Reshaping a nanobody against a glutaredoxin domain

The surface this nanobody covers is made of a helix, the loop that follows it and a neighbouring beta strand, with the end of the chain close by. It belongs to a glutaredoxin domain-containing protein from Phaeomonas parva. Every structure here was computed, and each reported effect rests on a prediction model's rating of the interface, not on a measurement.

Target sequence: MNSSSRTSSGTGRSHSDSATVSDAAAVIADTPVVVFSKSYCPYCRQAKATLESLGVHYAVVELDQVEGGRQMQREVAGIVGRSSVPAVFVGGNYVGGANDGGLGGVVPLARAGKLQGMLREAGAL

Starting nanobody: QVQLVESGGGLVQAGGSLRLSCAASGYTSSIAWMGWFRQAPGKEREGVAAMHIGVGVTLYADSVKGRFTISRDKGKNTVYLQMDSLKPEDTATYYCAAISSRRSFLSPDHWGQGTQVTVSS

Predicted complex (target, then binder):
């Protein structure tokens, strides 16, 4: 991360700590399956139900309930380019939310039989 | 290279409380999650609660949400499981587990010896 990019430039208020890993990135990197969720969201319930129907062990971060959840949602948005929930990661890779169209999201991936392979590769099955 | 030592198990009446603790020692820098699993006689071992050590995010099985709380000492590799409103169904051997980065929760790297929790009706 930091070997050639440290620098920048004139914004260097944090000189040599520019390689700080965000809390969201740390959880994503350490966890076979994680869902960033809000507890009241119907699409988040759908994504969870899909994973549960496959017998998956997964982590849920309820952004409306955890300390620092707003900041963590911003961190996830910086990683994937949007702030919507659910945001699902398998093996460190963003797979979408519940149903994003095409093969985006856990519902269409499960329906097509592709999610199961991704889950096995990540060690979640 | 990692040792996990549990304590705090025992016999308690339904509705009561217990607090388990798990101290990790040895080469602990690779641990990403610490957590608790339980196994009742004749049943498969199941996850109960886990905490991401670097960030503090917590996970719970549905059967214990609202009743059990996982916590830790900051700066130490000790996690606790506060078990409130205990039910006879919570009777099991409780195991502390440590899970390295990217390791499946189905296959934790390190296990404690287990501590018995018995909830009488």
């Amino acid at each position: 991360m930091n070997s050639s990019s440290r620098t920048s430039s004139g914004t260097g208020r944090s000189h040599s700590d520019s390689a700080t890993v965000s809390d969201a990135a740390a959880v994503i990197a350490d966890t076979p399956v994680v869902v960033f969720s809000k507890s009241y969201c119907p699409y988040c319930r759908q994504a969870k139900a899909t994973l549960e129907s496959l017998g998956v062990h997964y982590a849920v971060v309820e952004l409306d309930q955890v300390e620092g959840g707003r900041q963590m949602q911003r961190e996830v948005a910086g990683i994937v380019g949007r702030s919507s929930v659910p945001a699902v990661f398998v093996g460190g890779n963003y797979v979408g939310g519940a149903n994003d169209g095409g093969l985006g999201g856990v519902v269409p991936l499960a329906r097509a039989g592709k999610l199961q392979g991704m889950l096995r590769e990540a060690g979640a099955l | 290279q990692v040792q996990l030592v549990e304590s705090g198990g025992g016999l308690v009446q339904a509705g009561g409380s217990l607090r388990l603790s798990c101290a990790a020692s040895g080469y602990t820098s690779s641990i990403a999650w610490m957590g608790w699993f339980r196994q009742a006689p004749g049943k498969e071992r199941e996850g109960v609660a886990a905490m991401h050590i670097g960030v503090g995010v917590t996970l719970y099985a549905d059967s214990v949400k609202g009743r059990f709380t996982i916590s830790r000492d900051k700066g130490k590799n000790t996690v606790y499981l506060q078990m409130d409103s205990l039910k006879p169904e919570d009777t099991a051997t409780y195991y502390c587990a440590a899970i390295s980065s990217r390791r499946s929760f189905l296959s934790p790297d390190h296990w404690g010896q287990g501590t018995q929790v018995t909830v009488s009706s």

Residues are numbered sequentially along each chain, without an antibody numbering scheme. In the starting model, the nanobody used all three of its binding loops. CDR1 sat against the target's Asp30 and Thr31, CDR2 spanned the helix and strand, and CDR3 reached from Asp30 toward His57 and Gly123. A script chose the changes, always applying them to the best design so far, called the parent.

Trial 1. Ser104→Gln, in CDR3, was predicted to diminish binding. The serine had made a hydrogen bond to the backbone of the target's Gly123, and with glutamine the model could not place the nanobody confidently. Glutamine carries its polar group farther out, so it may have been unable to keep that bond in this arrangement of the loop. The starting design remained the parent.

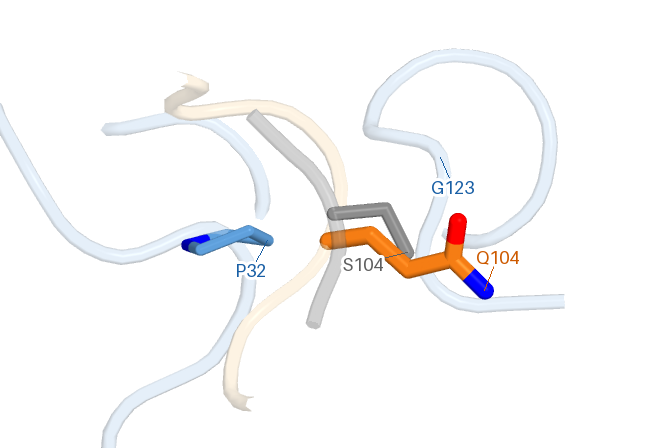
Ser104→Gln near the target's Pro32 and Gly123, with the old side chain in gray, the new one in orange and target residues in blue. Each close-up shows one of several predicted models, with close polar atoms joined by dashes; only those that persist from model to model count as bonds in the text.

Trial 2. With Leu106→Thr, also in CDR3, the nanobody was less likely to bind, by the model. Leucine had rested against the target's His57, whereas the variant had no reliable pose. A shorter, more polar side chain plausibly offered the histidine ring less to lean on in this parent. The change was set aside.

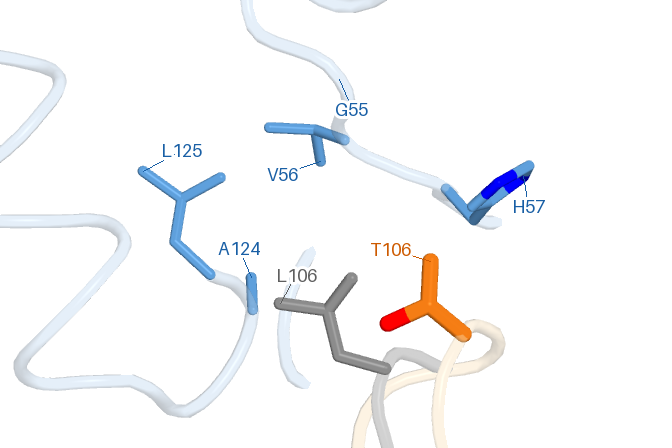
Leu106→Thr beside the target's Val56, His57, Ala124 and Leu125.

Trial 3. Four CDR3 changes together, Ser101→Lys, Ser104→Gln, Phe105→Leu and Leu106→Thr, were predicted to boost binding. The pose shifted. Lys101 still lay against the target's Asp30, though without the serine's hydrogen bond. Gln104 exchanged the bond to Gly123 for one to the backbone of the target's His57, and packed against its Pro32 and Ala124. Leu105 grazed the target's Thr31, where phenylalanine had made no steady contact, and Thr106 kept the contact with His57. Elsewhere, the nanobody's Trp33 stopped packing on Thr31, its Val57 loosened from Val61, and its Arg102 lost a bond to the Ala29 backbone. No single change can take the credit, but two that had been unfavorable alone were accommodated here, suggesting that these loop positions depend on one another. All four were carried forward.

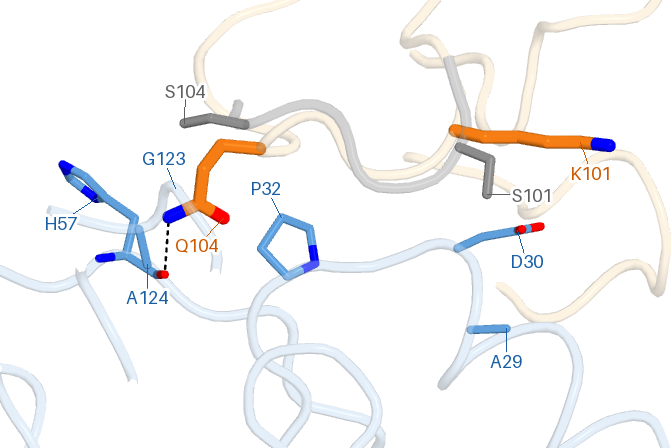
Ser104→Gln and Ser101→Lys with the target's Ala29, Asp30, Pro32, His57, Gly123 and Ala124.

Trial 4. Arg102→Gly left predicted binding about the same. This CDR3 residue held the target's Asp30 through a backbone-to-backbone hydrogen bond, which needs no side chain and which glycine preserved. The nanobody's Gln104 also picked up packing against the target's His57. The arginine side chain therefore seemed dispensable, but with no clear gain the parent was kept.

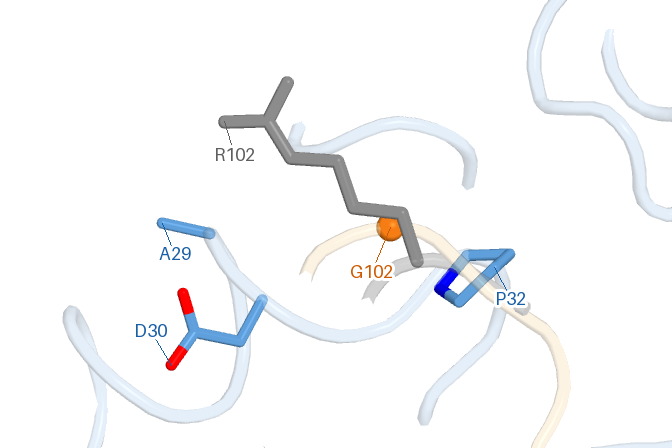
Arg102→Gly next to the target's Ala29, Asp30 and Pro32.

Trial 5. The model judged the nanobody far less likely to bind after His52→Phe in CDR2. Histidine had done two jobs, packing against the target's Ala26, Val27 and Asp30 while hydrogen bonding to Asp30. The variant had no dependable pose. Phenylalanine keeps a ring but lacks the nitrogens, so it probably left the aspartate facing a greasy surface in place of a partner. His52 stayed.

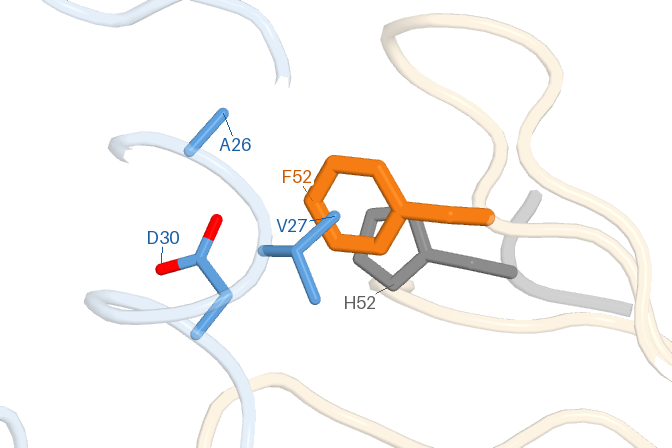
His52→Phe against the target's Ala26, Val27 and Asp30.

Trial 6. Combining Ala32→Asp, Val57→Arg, Leu59→Tyr and Thr106→Leu was predicted to diminish binding sharply. In the parent, Ala32 touched the target's Asp30, Val57 brushed its Val27, Val61 and Met72, Leu59 lay on its Ala59, and Thr106 met its His57. No confident complex emerged for the variant. An aspartate beside Asp30 could be repelled, and arginine would bring charge to a hydrophobic patch, but the four effects could not be separated. None of the changes was kept.

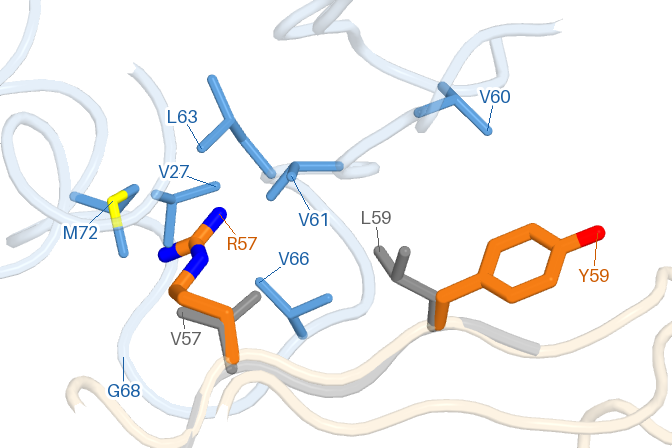
Leu59→Tyr and Val57→Arg, with the variant laid onto the parent's pose, near the target's Val27, Val60, Val61, Val66 and Met72.

Trial 7. Ala32→Leu, on its own in CDR1, made binding much less likely, by the model. Alanine's methyl group had sat directly against the target's Asp30, and with leucine there was no trustworthy pose. The likely reason was a lack of room, as His52 and Lys101 of the nanobody were gathered around the same aspartate. Alanine was retained.

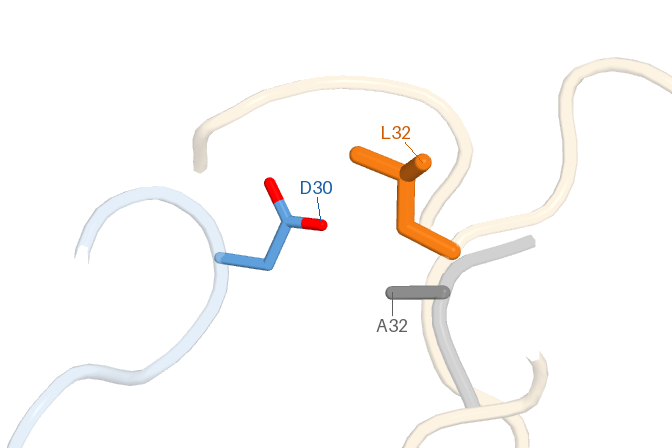
Ala32→Leu beside the target's Asp30.

Trial 8. A large drop in predicted binding followed Arg103→Ala in CDR3. The arginine had only skimmed the target's Asp30 and Pro32, yet without it the model found no settled pose. Such light contacts do not explain the result. Its positive charge may have complemented Asp30 from a distance, or its side chain may have supported the loop's shape. The parent stood.

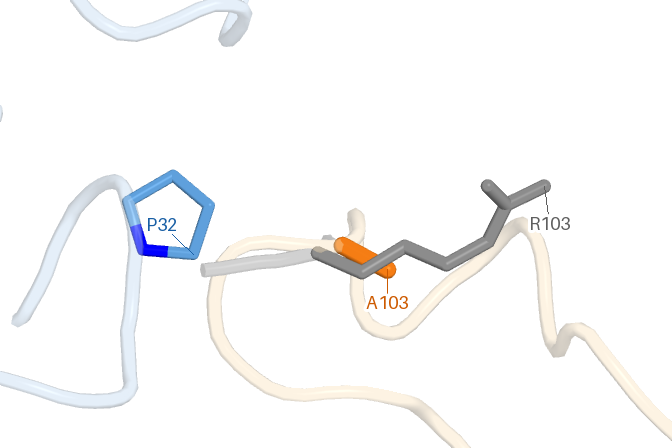
Arg103→Ala near the target's Pro32.

Trial 9. Trp33→Arg, in CDR1, was predicted to diminish binding greatly. Tryptophan had made a hydrogen bond to the target's Thr31, while the arginine variant could not be docked with confidence. Arginine can donate hydrogen bonds too, so the loss suggested that the rigid, flat indole mattered, perhaps by aiming the bond or bracing the neighbouring loops. Trp33 was kept.

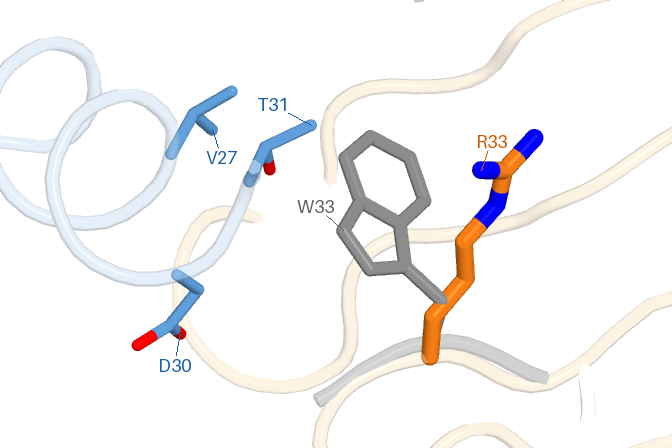
Trp33→Arg, with the variant laid onto the parent's pose, beside the target's Val27, Asp30 and Thr31.

Trial 10. A variant carrying Val57→Ile, Lys101→Gly, Gln104→Gly and Leu105→Gly was far less likely to bind, by the model, and had no convincing pose. The glycines removed side chains that had met the target's Asp30, Pro32, Ala124 and, lightly, Thr31, along with the glutamine that bonded to its His57 backbone. They could also have made CDR3 too floppy. Whatever isoleucine did at the lightly engaged position 57 was hidden among these effects, and the set was dropped.

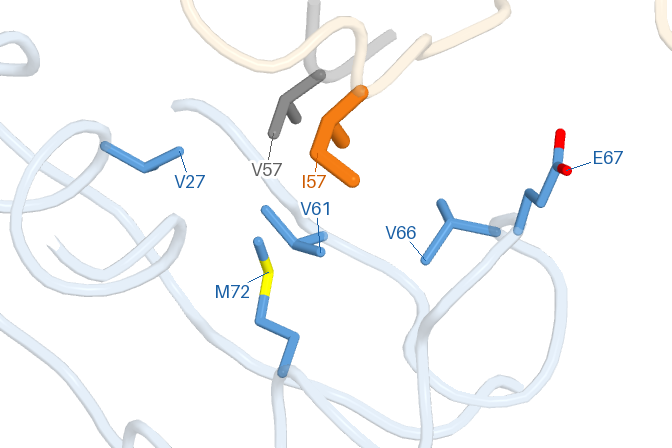
Val57→Ile with the target's Val27, Val61, Val66, Glu67 and Met72.

Trial 11. Val57→Leu, in CDR2, was predicted to boost binding greatly. Valine had only brushed the target's Val27, Val61 and Met72, whereas leucine packed against Val27, Val61 and Val66. Leucine is one carbon longer and branches farther from the backbone, which probably let it reach into this hydrophobic patch between helix and strand. The pose shifted, with the nanobody's Gln104 gaining packing on the target's His57 and its Leu59 leaving the target's Ala59. This design became the parent.

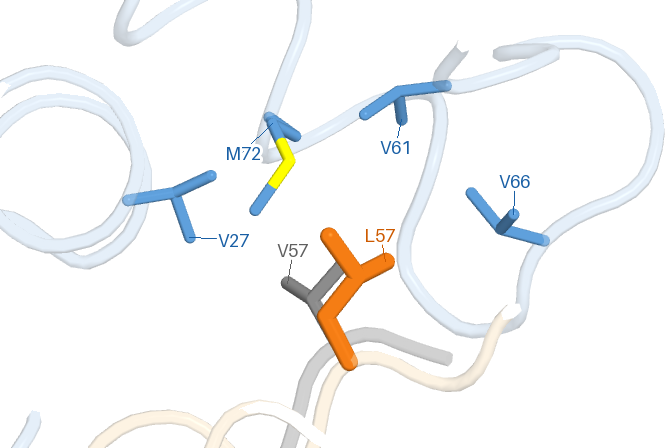
Val57→Leu among the target's Val27, Val61, Val66 and Met72.

Trial 12. By the model, Val55→Met in the same loop left the nanobody much less likely to bind. Methionine kept valine's contacts with the target's Asp23 and Val27 and added Met72. However, the pose moved, and the nanobody's His52 no longer packed against Asp30. The longer side chain may have levered CDR2 out of its seat, costing more than the extra contact was worth. Val55 remained.

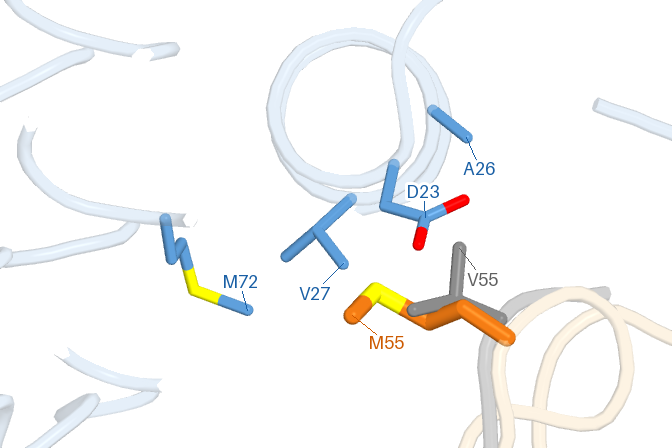
Val55→Met with the target's Asp23, Ala26, Val27 and Met72.

Trial 13. Predicted binding diminished steeply with Leu105→Tyr in CDR3. Leucine had just touched the target's Thr31, and tyrosine made equally faint contact with its Pro32 and Gly123 in a shifted pose. The nanobody's Leu59 gained packing on Val61, and its Thr106 on Pro32 and Ala124. But Lys101 came off the target's Asp30, Arg102 lost its backbone bond to that residue, and Gln104 left Pro32. Fitting the tyrosine apparently rearranged the loop at the expense of its hold on Asp30. The change was not kept.

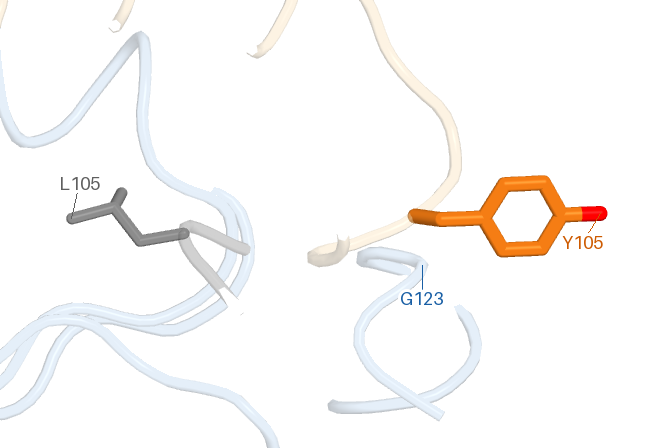
Leu105→Tyr near the target's Gly123, with the parent laid onto the new pose.

Trial 14. Together, Ala32→Leu, Ile53→Val, Gly54→Phe and Leu57→Asn were predicted to diminish binding heavily, and no clear pose survived. The nanobody's Ile53 and Gly54 had made no steady target contact. Leucine at 32, beside the target's Asp30, had already been unfavorable alone, and asparagine put a polar amide where leucine had met Val27, Val61 and Val66. Either might have been enough, so little could be learned about positions 53 and 54. The parent was unchanged.

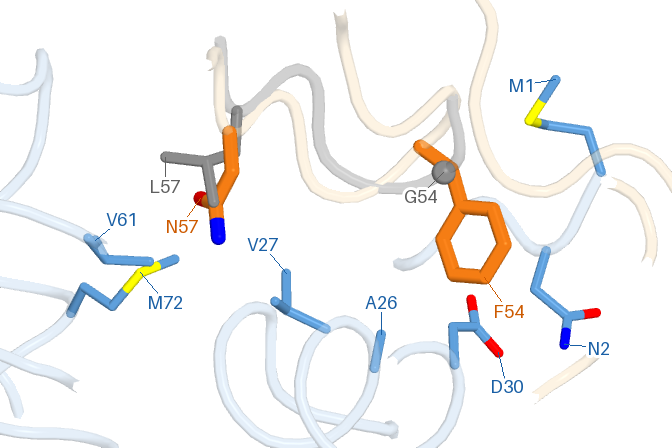
Leu57→Asn and Gly54→Phe, with the variant laid onto the parent's pose, near the target's Ala26, Val27, Asp30, Val61 and Met72.

Trial 15. Leu57→Tyr alone made the nanobody far less likely to bind, by the model. Leucine's snug contact with the target's Val27, Val61 and Val66 gave way to an uncertain pose. Set beside the results for valine and leucine, this suggested a patch with limited room, poorly suited to a long, rigid ring with a polar tip. Leu57 stayed.

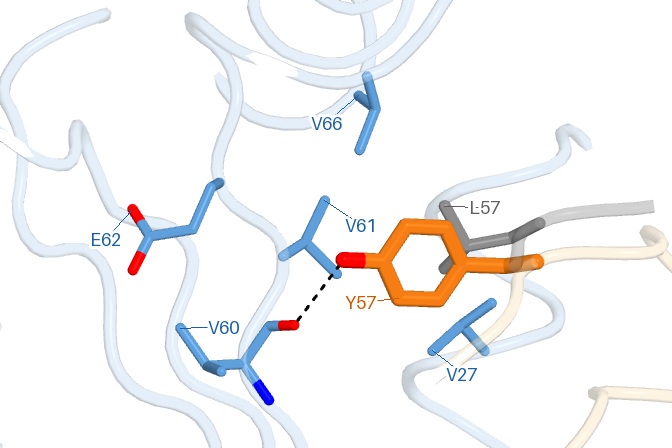
Leu57→Tyr with the target's Val27, Val60, Val61, Glu62 and Val66.

Trial 16. Thr58→Ala, in CDR2, was predicted to boost binding. Both side chains made only glancing contact with the target's Val66, so direct contacts did not explain the gain. The pose shifted, and the smaller residue may have let the loop settle differently. In the resulting model, the nanobody's Leu57 also reached the target's Met72, its Leu59 packed on Val61, and its framework Lys65 made a hydrogen bond to the target's Gln65. The change was kept.

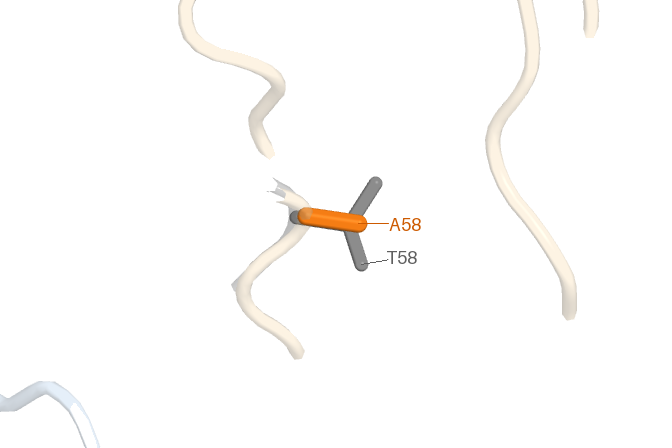
Thr58→Ala, with no target residue close enough to be drawn.

That design was the best overall, with a confidently modelled interface and much better predicted binding than the start. It carried Val57→Leu, Thr58→Ala, Ser101→Lys, Ser104→Gln, Phe105→Leu and Leu106→Thr.

Final nanobody: QVQLVESGGGLVQAGGSLRLSCAASGYTSSIAWMGWFRQAPGKEREGVAAMHIGVGLALYADSVKGRFTISRDKGKNTVYLQMDSLKPEDTATYYCAAISKRRQLTSPDHWGQGTQVTVSS

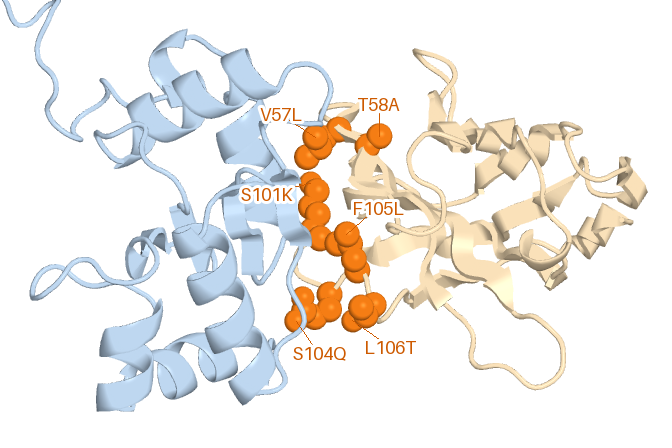
The whole final complex, with the target in pale blue, the nanobody in pale orange and the side chains that differ from the start as orange spheres.

The predictions favor a binder that keeps a close hold on the target's Asp30 and Thr31. That meant a small alanine at nanobody position 32, tryptophan at 33, a hydrogen-bonding histidine at 52, and a CDR3 that lays Lys101 and the backbone of residue 102 against the aspartate. The side chain at 102 appeared optional, whereas Arg103 mattered despite its slight contact. On the target's hydrophobic patch of Val27, Val61, Val66 and Met72, the predictions favor leucine at 57, with compact valine at 55 and alanine at 58. Toward the target's Pro32, His57 and Ala124, they favor Gln104 and Thr106, but only as part of the set with Lys101 and Leu105. They argue against added bulk at 32 or 55, tyrosine at 57 or 105, removing the polar groups or ring that 52 and 33 supply, and gaining peripheral contacts at the cost of those with Asp30.